Side-chain choices for a minibinder against a four helix bundle protein

How do you grip a helical surface where glycines offer no side chains, a tryptophan offers a very large one, and charged residues lie in between? A binder has to match that uneven shape without burying unpaired charges. This is the problem posed by the four helix bundle protein from a Verrucomicrobiota bacterium, here paired with an 81-residue minibinder. All structures and binding effects below are computed, not measured.

Target sequence: MSYNVKKEKHDAIPERKEFRTFEDLDVYQVAREFRKKMYGVTRGLPDFEKYDLASQIRRAAVSLTNNIAEGHGRYHFADQVRFFLGSRGSLQELVDDLNICDDEKYLEAGKIGVLKGETWRVLGLINGYLRYLRDRRANAQAVVREGRVNSTEDDEAWVLLNEALSAAAPF

Starting binder: SAREDLREHFGLGDGDEEALDVLAYFNEKYFGLDMEATEGPDYPNAESFLNFMSREAILATAKAMDPEAYAAYMRLQRESQ

Backbone model:
């Protein structure tokens, strides 16, 4: 966004605002839509699942998007990484919840396939943001290598981030 | 390449290029596989996706999300019999 000179302090046309909130992130928007679909799944489950599988799905789905929102709002690299990895962990939980739905025949196989494909799409966006964090960290270290001592938390987060992005790490 | 991984995953041969084009289109559009990407170690990639999604799951998704692409693929496979 190029900042426009205040067109006016006048209010006839408000200043254009570029909000960089978590709501503007593609990863958040796609994860939010997936959360809605998973809530829909919970409404179709048998009553005995109300406080069991349905509750677990709702908690994981909320955590998926909450972690994205929290990670986006954090200033420190280690916090950002840990929250986005937390979101990825919630997504993995939802994949297994879909396996349970498949095993118990709560959903048709076609519907399970579609929802699993959507988890893959969300994963790609979470990993895209993690790669962005990795690249920003690498560039910052290349520029200020002398005299700077990284925190232990940043070093640990760096290791976790690279492990999570490894081709050898299964979903 | 992602395209050749798809060919192998679906058991398609050299004469099946049109069917492979339909599969490539669908997987790129709906799962984000980049058929032109230089192969790399970064996750996710075509190999990990195809380990995760069976042929049946991909086709079920195509039927639900893009019935025209699904019908085209099924017709092409029938004609190649």
């Amino acid at each position: 966004m190029s900042y426009n000179v205040k067109k006016e302090k006048h209010d006839a046309i408000p200043e254009r605002k570029e909000f960089r909130t978590f709501e503007d992130l593609d990863v958040y928007q796609v994860a939010r839509e997936f959360r809605k679909k998973m809530y829909g799944v919970t409404r179709g489950l048998p009553d005995f699942e109300k406080y069991d599988l349905a509750s677990q799905i709702r908690r994981a789905a909320v955590s998926l998007t909450n972690n994205i929102a929290e990670g986006h709002g954090r200033y420190h690299f280690a916090d950002q990484v840990r929250f986005f990895l937390g979101s990825r962990g919630s997504l993995q939980e939802l994949v297994d919840d879909l396996n349970i739905c498949d095993d118990e025949k709560y959903l048709e196989a076609g519907k399970i396939g579609v929802l699993k494909g959507e988890t893959w799409r969300v994963l790609g966006l979470i990993n895209g943001y993690l790669r962005y964090l990795r690249d920003r960290r690498a560039n910052a270290q290349a520029v200020v290598r002398e005299g700077r001592v990284n925190s232990t938390e940043d070093d640990e987060a760096w290791v976790l981030l690279n492990e999570a992005l490894s081709a050898a790490a299964p979903f | 390449s992602a395209r050749e991984d798809l060919r192998e995953h679906f058991g398609l041969g050299d004469g099946d290029e049109e069917a492979l084009d339909v599969l490539a289109y669908f997987n790129e559009k709906y799962f984000g596989l980049d058929m032109e990407a230089t192969e790399g170690p970064d996750y996710p990639n075509a190999e990990s996706f195809l380990n995760f999604m069976s042929r049946e799951a991909i086709l079920a998704t195509a039927k639900a999300m893009d019935p025209e692409a699904y019908a085209a693929y099924m017709r092409l496979q029938r004609e190649s019999q």

Each candidate makes one or two mutations in the reference, meaning the best binder so far, beginning with the starting sequence.

1. Were the binder to take on T to M at position 61, the predicted result would be a loss of binding. This threonine, in binder helix 4, only grazes target G113 and V114, and with methionine no reliable binding arrangement emerges. A longer side chain may lack room so close to the target helix.

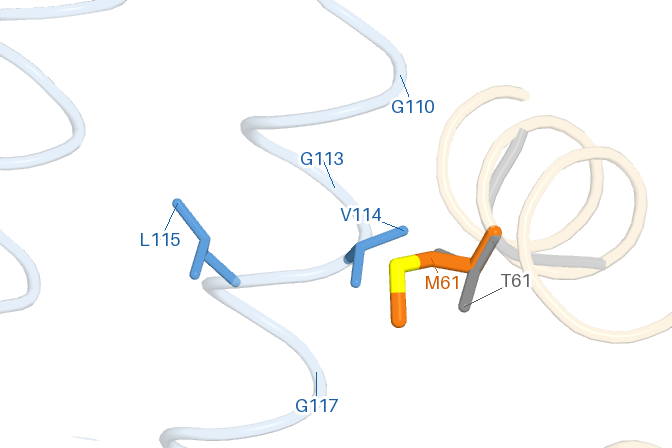
T to M at position 61 overlaid on the reference pose, with the old side chain gray, the new one orange and target residues, including G113 and V114, blue. Throughout, dashed lines are the polar contacts of just the one model drawn; only those that persist from model to model count as bonds in the text.

2. With F to M at position 52, the binder is expected to hold the target less firmly. The phenylalanine, in binder helix 3, nestles among target V95, K116, W120 and F171, whereas the methionine version cannot be placed with confidence. Methionine is also hydrophobic, so the flat, rigid shape of the ring probably matters.

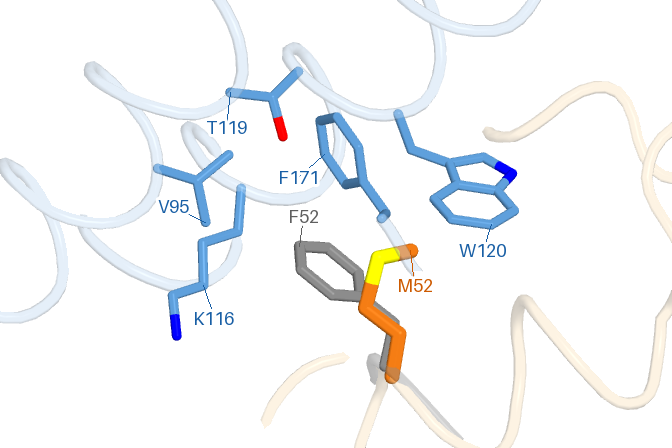
F to M at position 52, overlaid on the reference pose among target V95, K116, W120 and F171.

3. Binding is evaluated for F to W at position 52, which is predicted to hurt it. The packing against target V95, K116, W120 and F171 gives way to an uncertain pose. Being aromatic is apparently not enough, and the larger indole may overfill the space.

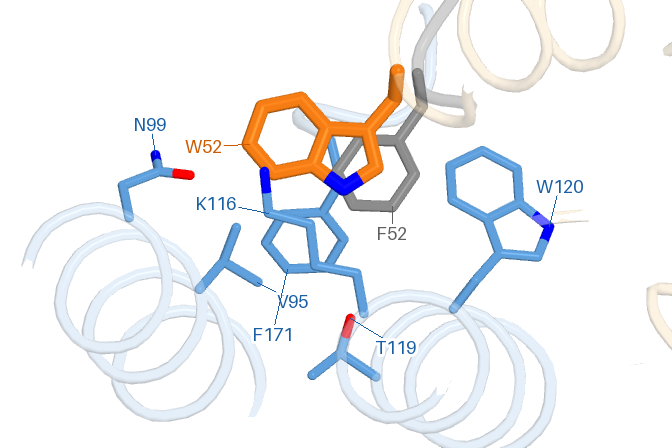
F to W at position 52, with target V95, N99, K116, W120 and F171.

4. Were the binder to take on F to W at position 31 and A to L at position 60, the result would be a large predicted loss. Binder F31, in helix 2, lies against target G117, and binder A60, in helix 4, against target G110. The double mutant finds no convincing fit. Glycine allows a close approach, so extra bulk could force the helices apart, though neither mutation can be blamed individually.

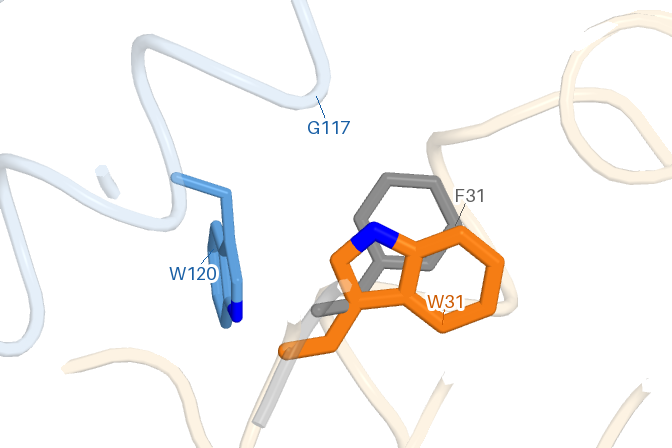
F to W at position 31, overlaid on the reference pose beside target G117 and W120.

5. With N to E at position 45, the binder is predicted to hold the target far more firmly. In binder helix 3, asparagine brushes target W120 and A167, and glutamate is just as lightly engaged with W120 and A168. The pose shifts, however: binder Y30 now rests on target R121, while binder Y43 and P44 lose their packing with target L123 and W120, respectively. The glutamate's own contacts do not explain the gain, which may come from this repositioning. The candidate becomes the reference.

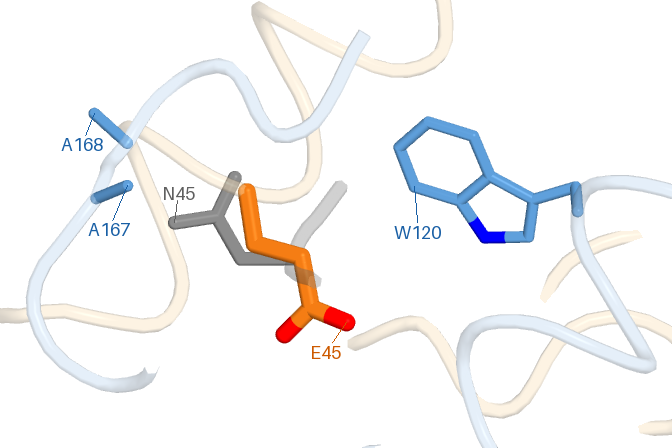
N to E at position 45, with target W120, A167 and A168.

6. Binding is evaluated for Y to G at position 30 with E to H at position 45, a pair computed to hurt it badly. Binder helix 2 loses the ring that meets target R121, the glutamate near target W120 and A168 goes too, and the complex becomes poorly defined. Either change could be responsible, and glycine may also loosen the helix.

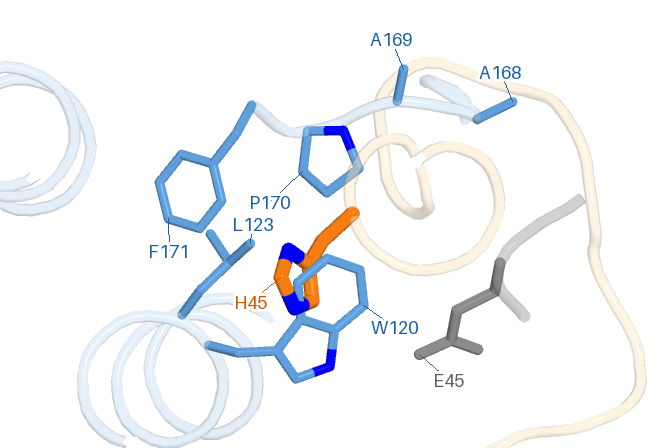
E to H at position 45, overlaid on the reference pose near target W120, L123 and A168.

7. Were the binder to take on M to Y at position 65, predicted binding would be about the same. The methionine, in binder helix 4, has no consistent partner, while tyrosine hydrogen-bonds to target K37 and E118 and leans on V114. The new bonds may only repay the cost of stripping water from those groups. The reference keeps methionine.

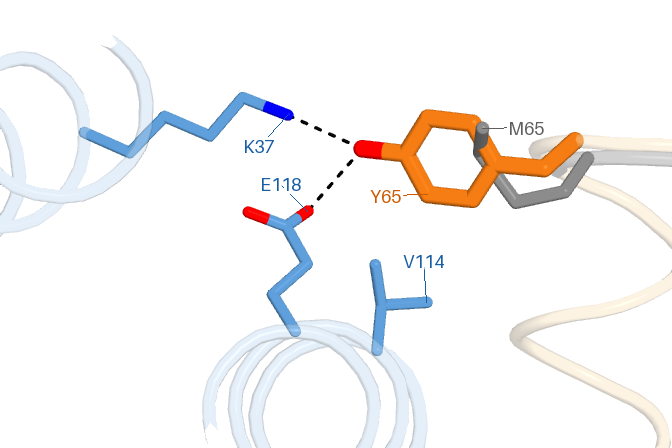
M to Y at position 65, with target K37, V114 and E118.

8. With Y to Q at position 30 and M to S at position 53, the modelled hold is far weaker. In the reference, binder Y30 meets target R121, and binder M53, in a loop, covers target K116 and G117. The smaller, polar replacements yield no dependable pose. Lost nonpolar packing is a plausible cause, but this pair does not separate the two positions.

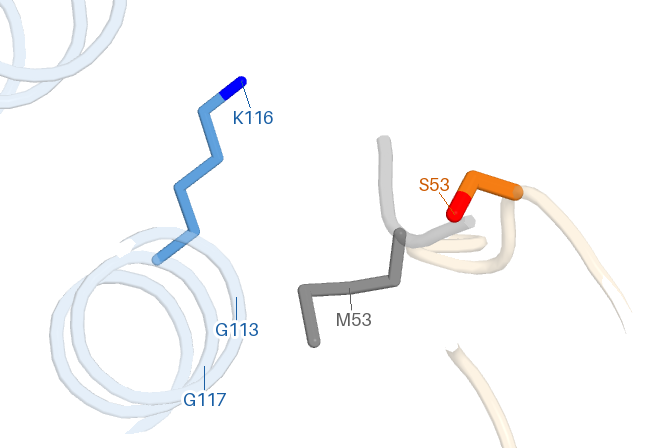
M to S at position 53, overlaid on the reference pose by target G113, K116 and G117.

9. Binding is evaluated for K to D at position 29 with S to A at position 48, which together are predicted to help. Position 29, in binder helix 2, makes no lasting target contact as either residue. In binder helix 3, S48 hydrogen-bonds to the backbone of target A168 and sits against A169, whereas alanine only skims these and target W120. The contacts do not explain the gain. Alanine's preference for helices or the altered charge might, and both mutations enter the reference.

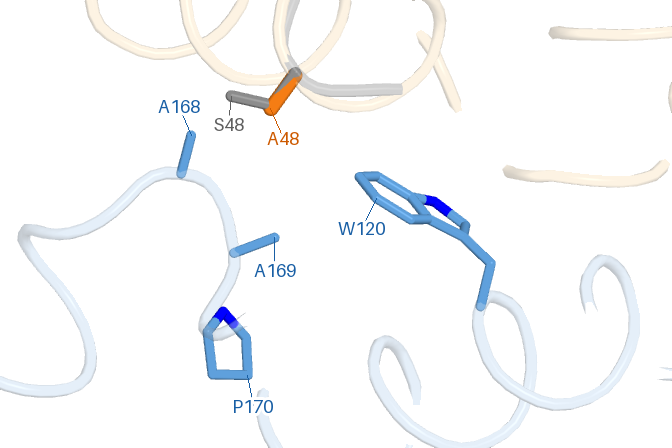
S to A at position 48, with target W120, A168 and A169.

10. Were the binder to take on P to E at position 41, essentially no change in binding would be expected. The proline, in binder helix 3, has no persistent contact in the reference, while glutamate forms a salt bridge with target R134. Water competes well for charges, which may be why the pair adds so little. Proline stays.

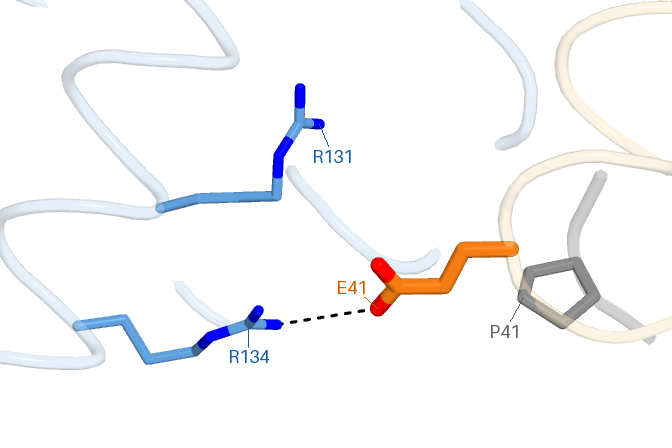
P to E at position 41, with target R131 and R134.

11. With A to Q at position 57, the binder is predicted to hold the target about as firmly. Both residues rest on target G113 from binder helix 4. Elsewhere, binder L33 gains packing with target W120, and binder T61 a hydrogen bond to the backbone of target G113. These additions bring no clear benefit, so alanine remains.

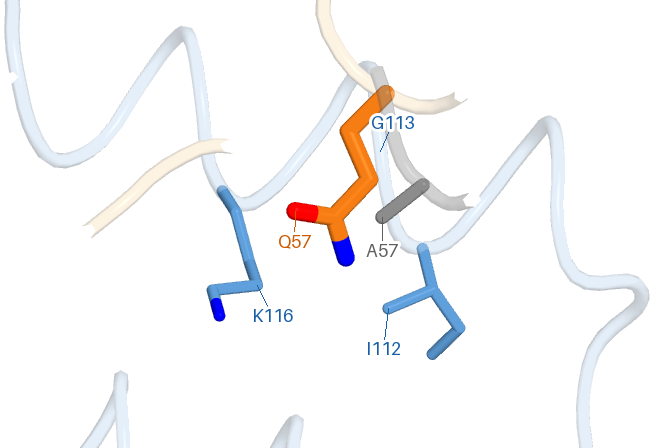
A to Q at position 57, with target I112, G113 and K116.

12. Binding is evaluated for A to S at position 48 with F to N at position 49, and the prediction is much worse. Binder F49, in helix 3, presses against target W120, which binder A48 only brushes, and the mutant has no trustworthy placement. Since earlier references dock with serine at 48, losing the ring is the likelier cause, although it is not tested alone.

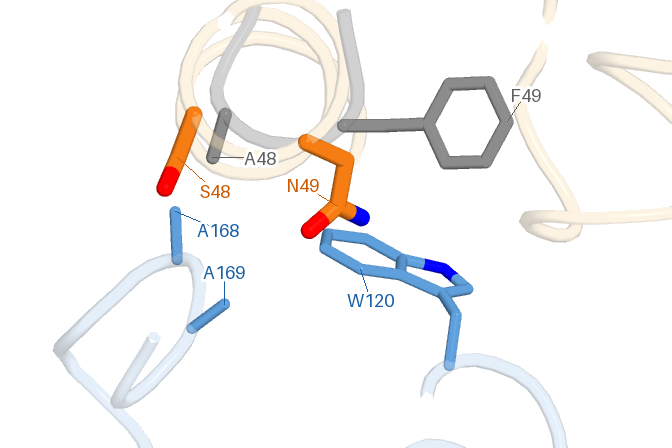
A to S at position 48 and F to N at position 49, overlaid on the reference pose near target W120, A168 and A169.

13. Were the binder to take on Y to W at position 30 and M to H at position 65, the computed result would be weaker binding. Tryptophan keeps tyrosine's contact with target R121 and extends over G117 and E118. Histidine hydrogen-bonds to target E118, where methionine in this reference only grazes K37, V114 and E118. Binder A64 also picks up target V114. The added contacts leave the loss unexplained, and neither mutation is kept.

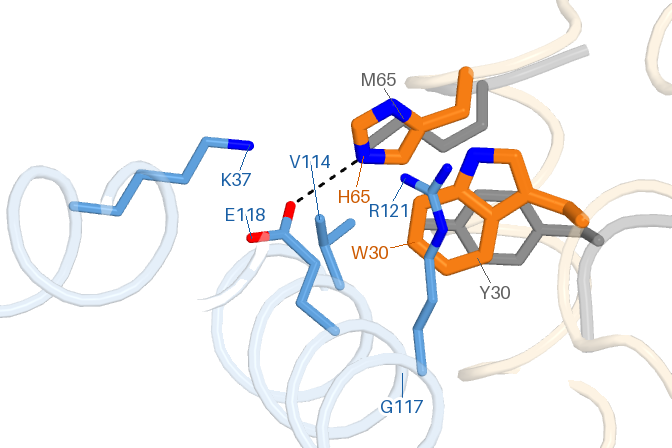
Y to W at position 30 and M to H at position 65, with target K37, V114, G117, E118 and R121.

14. With F to Y at position 52 and A to L at position 57, the binder is expected to hold far less firmly. Tyrosine retains phenylalanine's packing partners and adds hydrogen bonds to target T119 and the K116 backbone. Leucine meets target I112 where alanine meets G113. Binder P44 gains packing with target A168, but binder Y30, F31 and M53 lose target R121, W120 and G117, respectively. Accommodating the hydroxyl, the leucine or both seems to disturb the wider interface.

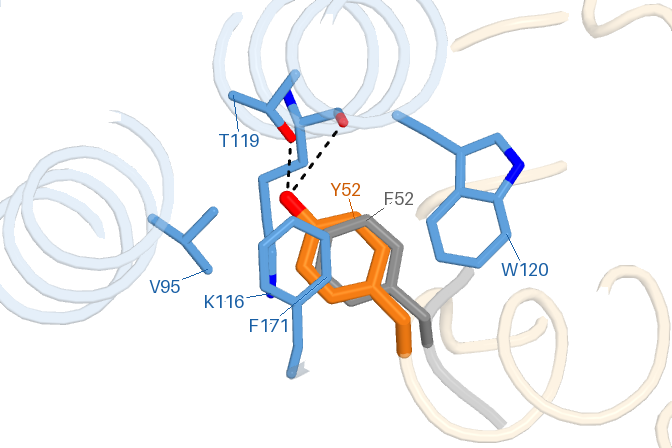
F to Y at position 52, with target V95, K116, T119, W120 and F171.

15. Binding is evaluated for M to A at position 53, which is predicted to hurt it severely. Methionine reaches from the binder loop across target K116 and G117, and with only a methyl group there, the binder has no well-defined pose. This single mutation suggests that long, nonpolar coverage matters, and that serine here could account for candidate 8.

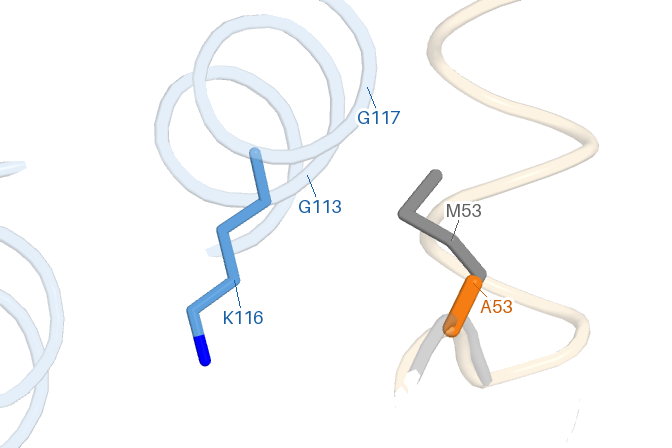
M to A at position 53, overlaid on the reference pose by target G113, K116 and G117.

16. Were the binder to take on P to A at position 44, modelled binding would hardly change. Either residue, in binder helix 3, makes only glancing contact with target A168, so the proline ring appears to contribute little. The reference stands.

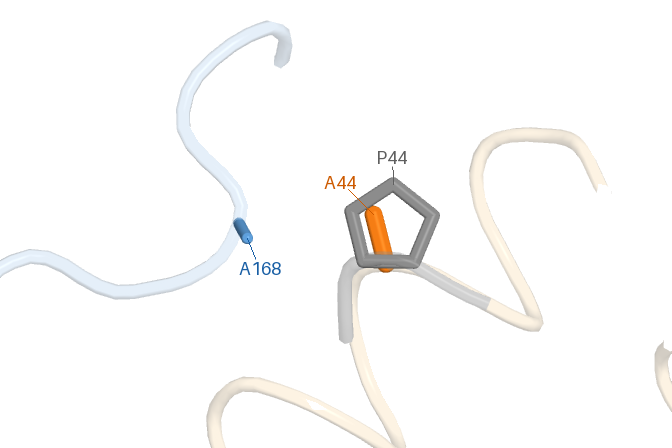
P to A at position 44, with target A168.

The best design overall is candidate 9, which carries K to D at position 29, N to E at position 45 and S to A at position 48. It is predicted to bind far better than the starting sequence, with a confidently modelled interface.

Final binder: SAREDLREHFGLGDGDEEALDVLAYFNEDYFGLDMEATEGPDYPEAEAFLNFMSREAILATAKAMDPEAYAAYMRLQRESQ

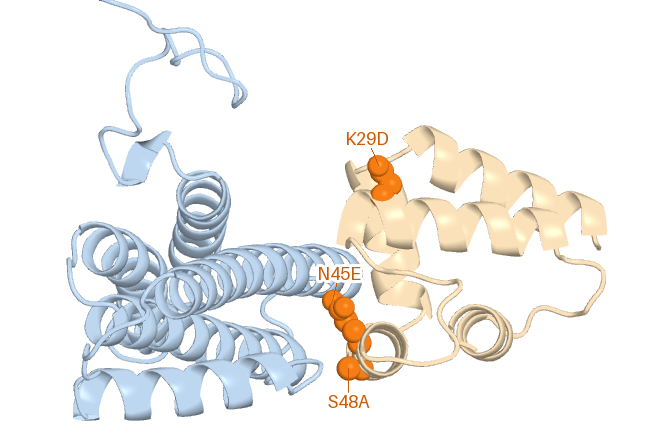
The final complex, with the target pale blue, the binder pale orange and the side chains that differ from the start as orange spheres.

So what does this target want? The predictions favor closely fitted aromatic and nonpolar packing. Binder position 52 prefers phenylalanine to methionine or tryptophan among target V95, K116, W120 and F171, and position 53 favors methionine's reach over target K116 and G117. Binder F31 and F49 against target W120, and binder Y30 against target R121, also look worth keeping, although they are only changed in pairs. Binder A57 and A60 cover target G113 and G110, with glutamine tolerated at 57. Around that core, the predictions favor glutamate at binder position 45, and aspartate at 29 together with alanine at 48.

They argue against trimming the core side chains, lengthening position 61 to methionine, or enlarging positions 31 and 60 together. They also give little reason to chase extra hydrogen bonds or salt bridges, which bring no clear predicted gain at positions 65 and 41.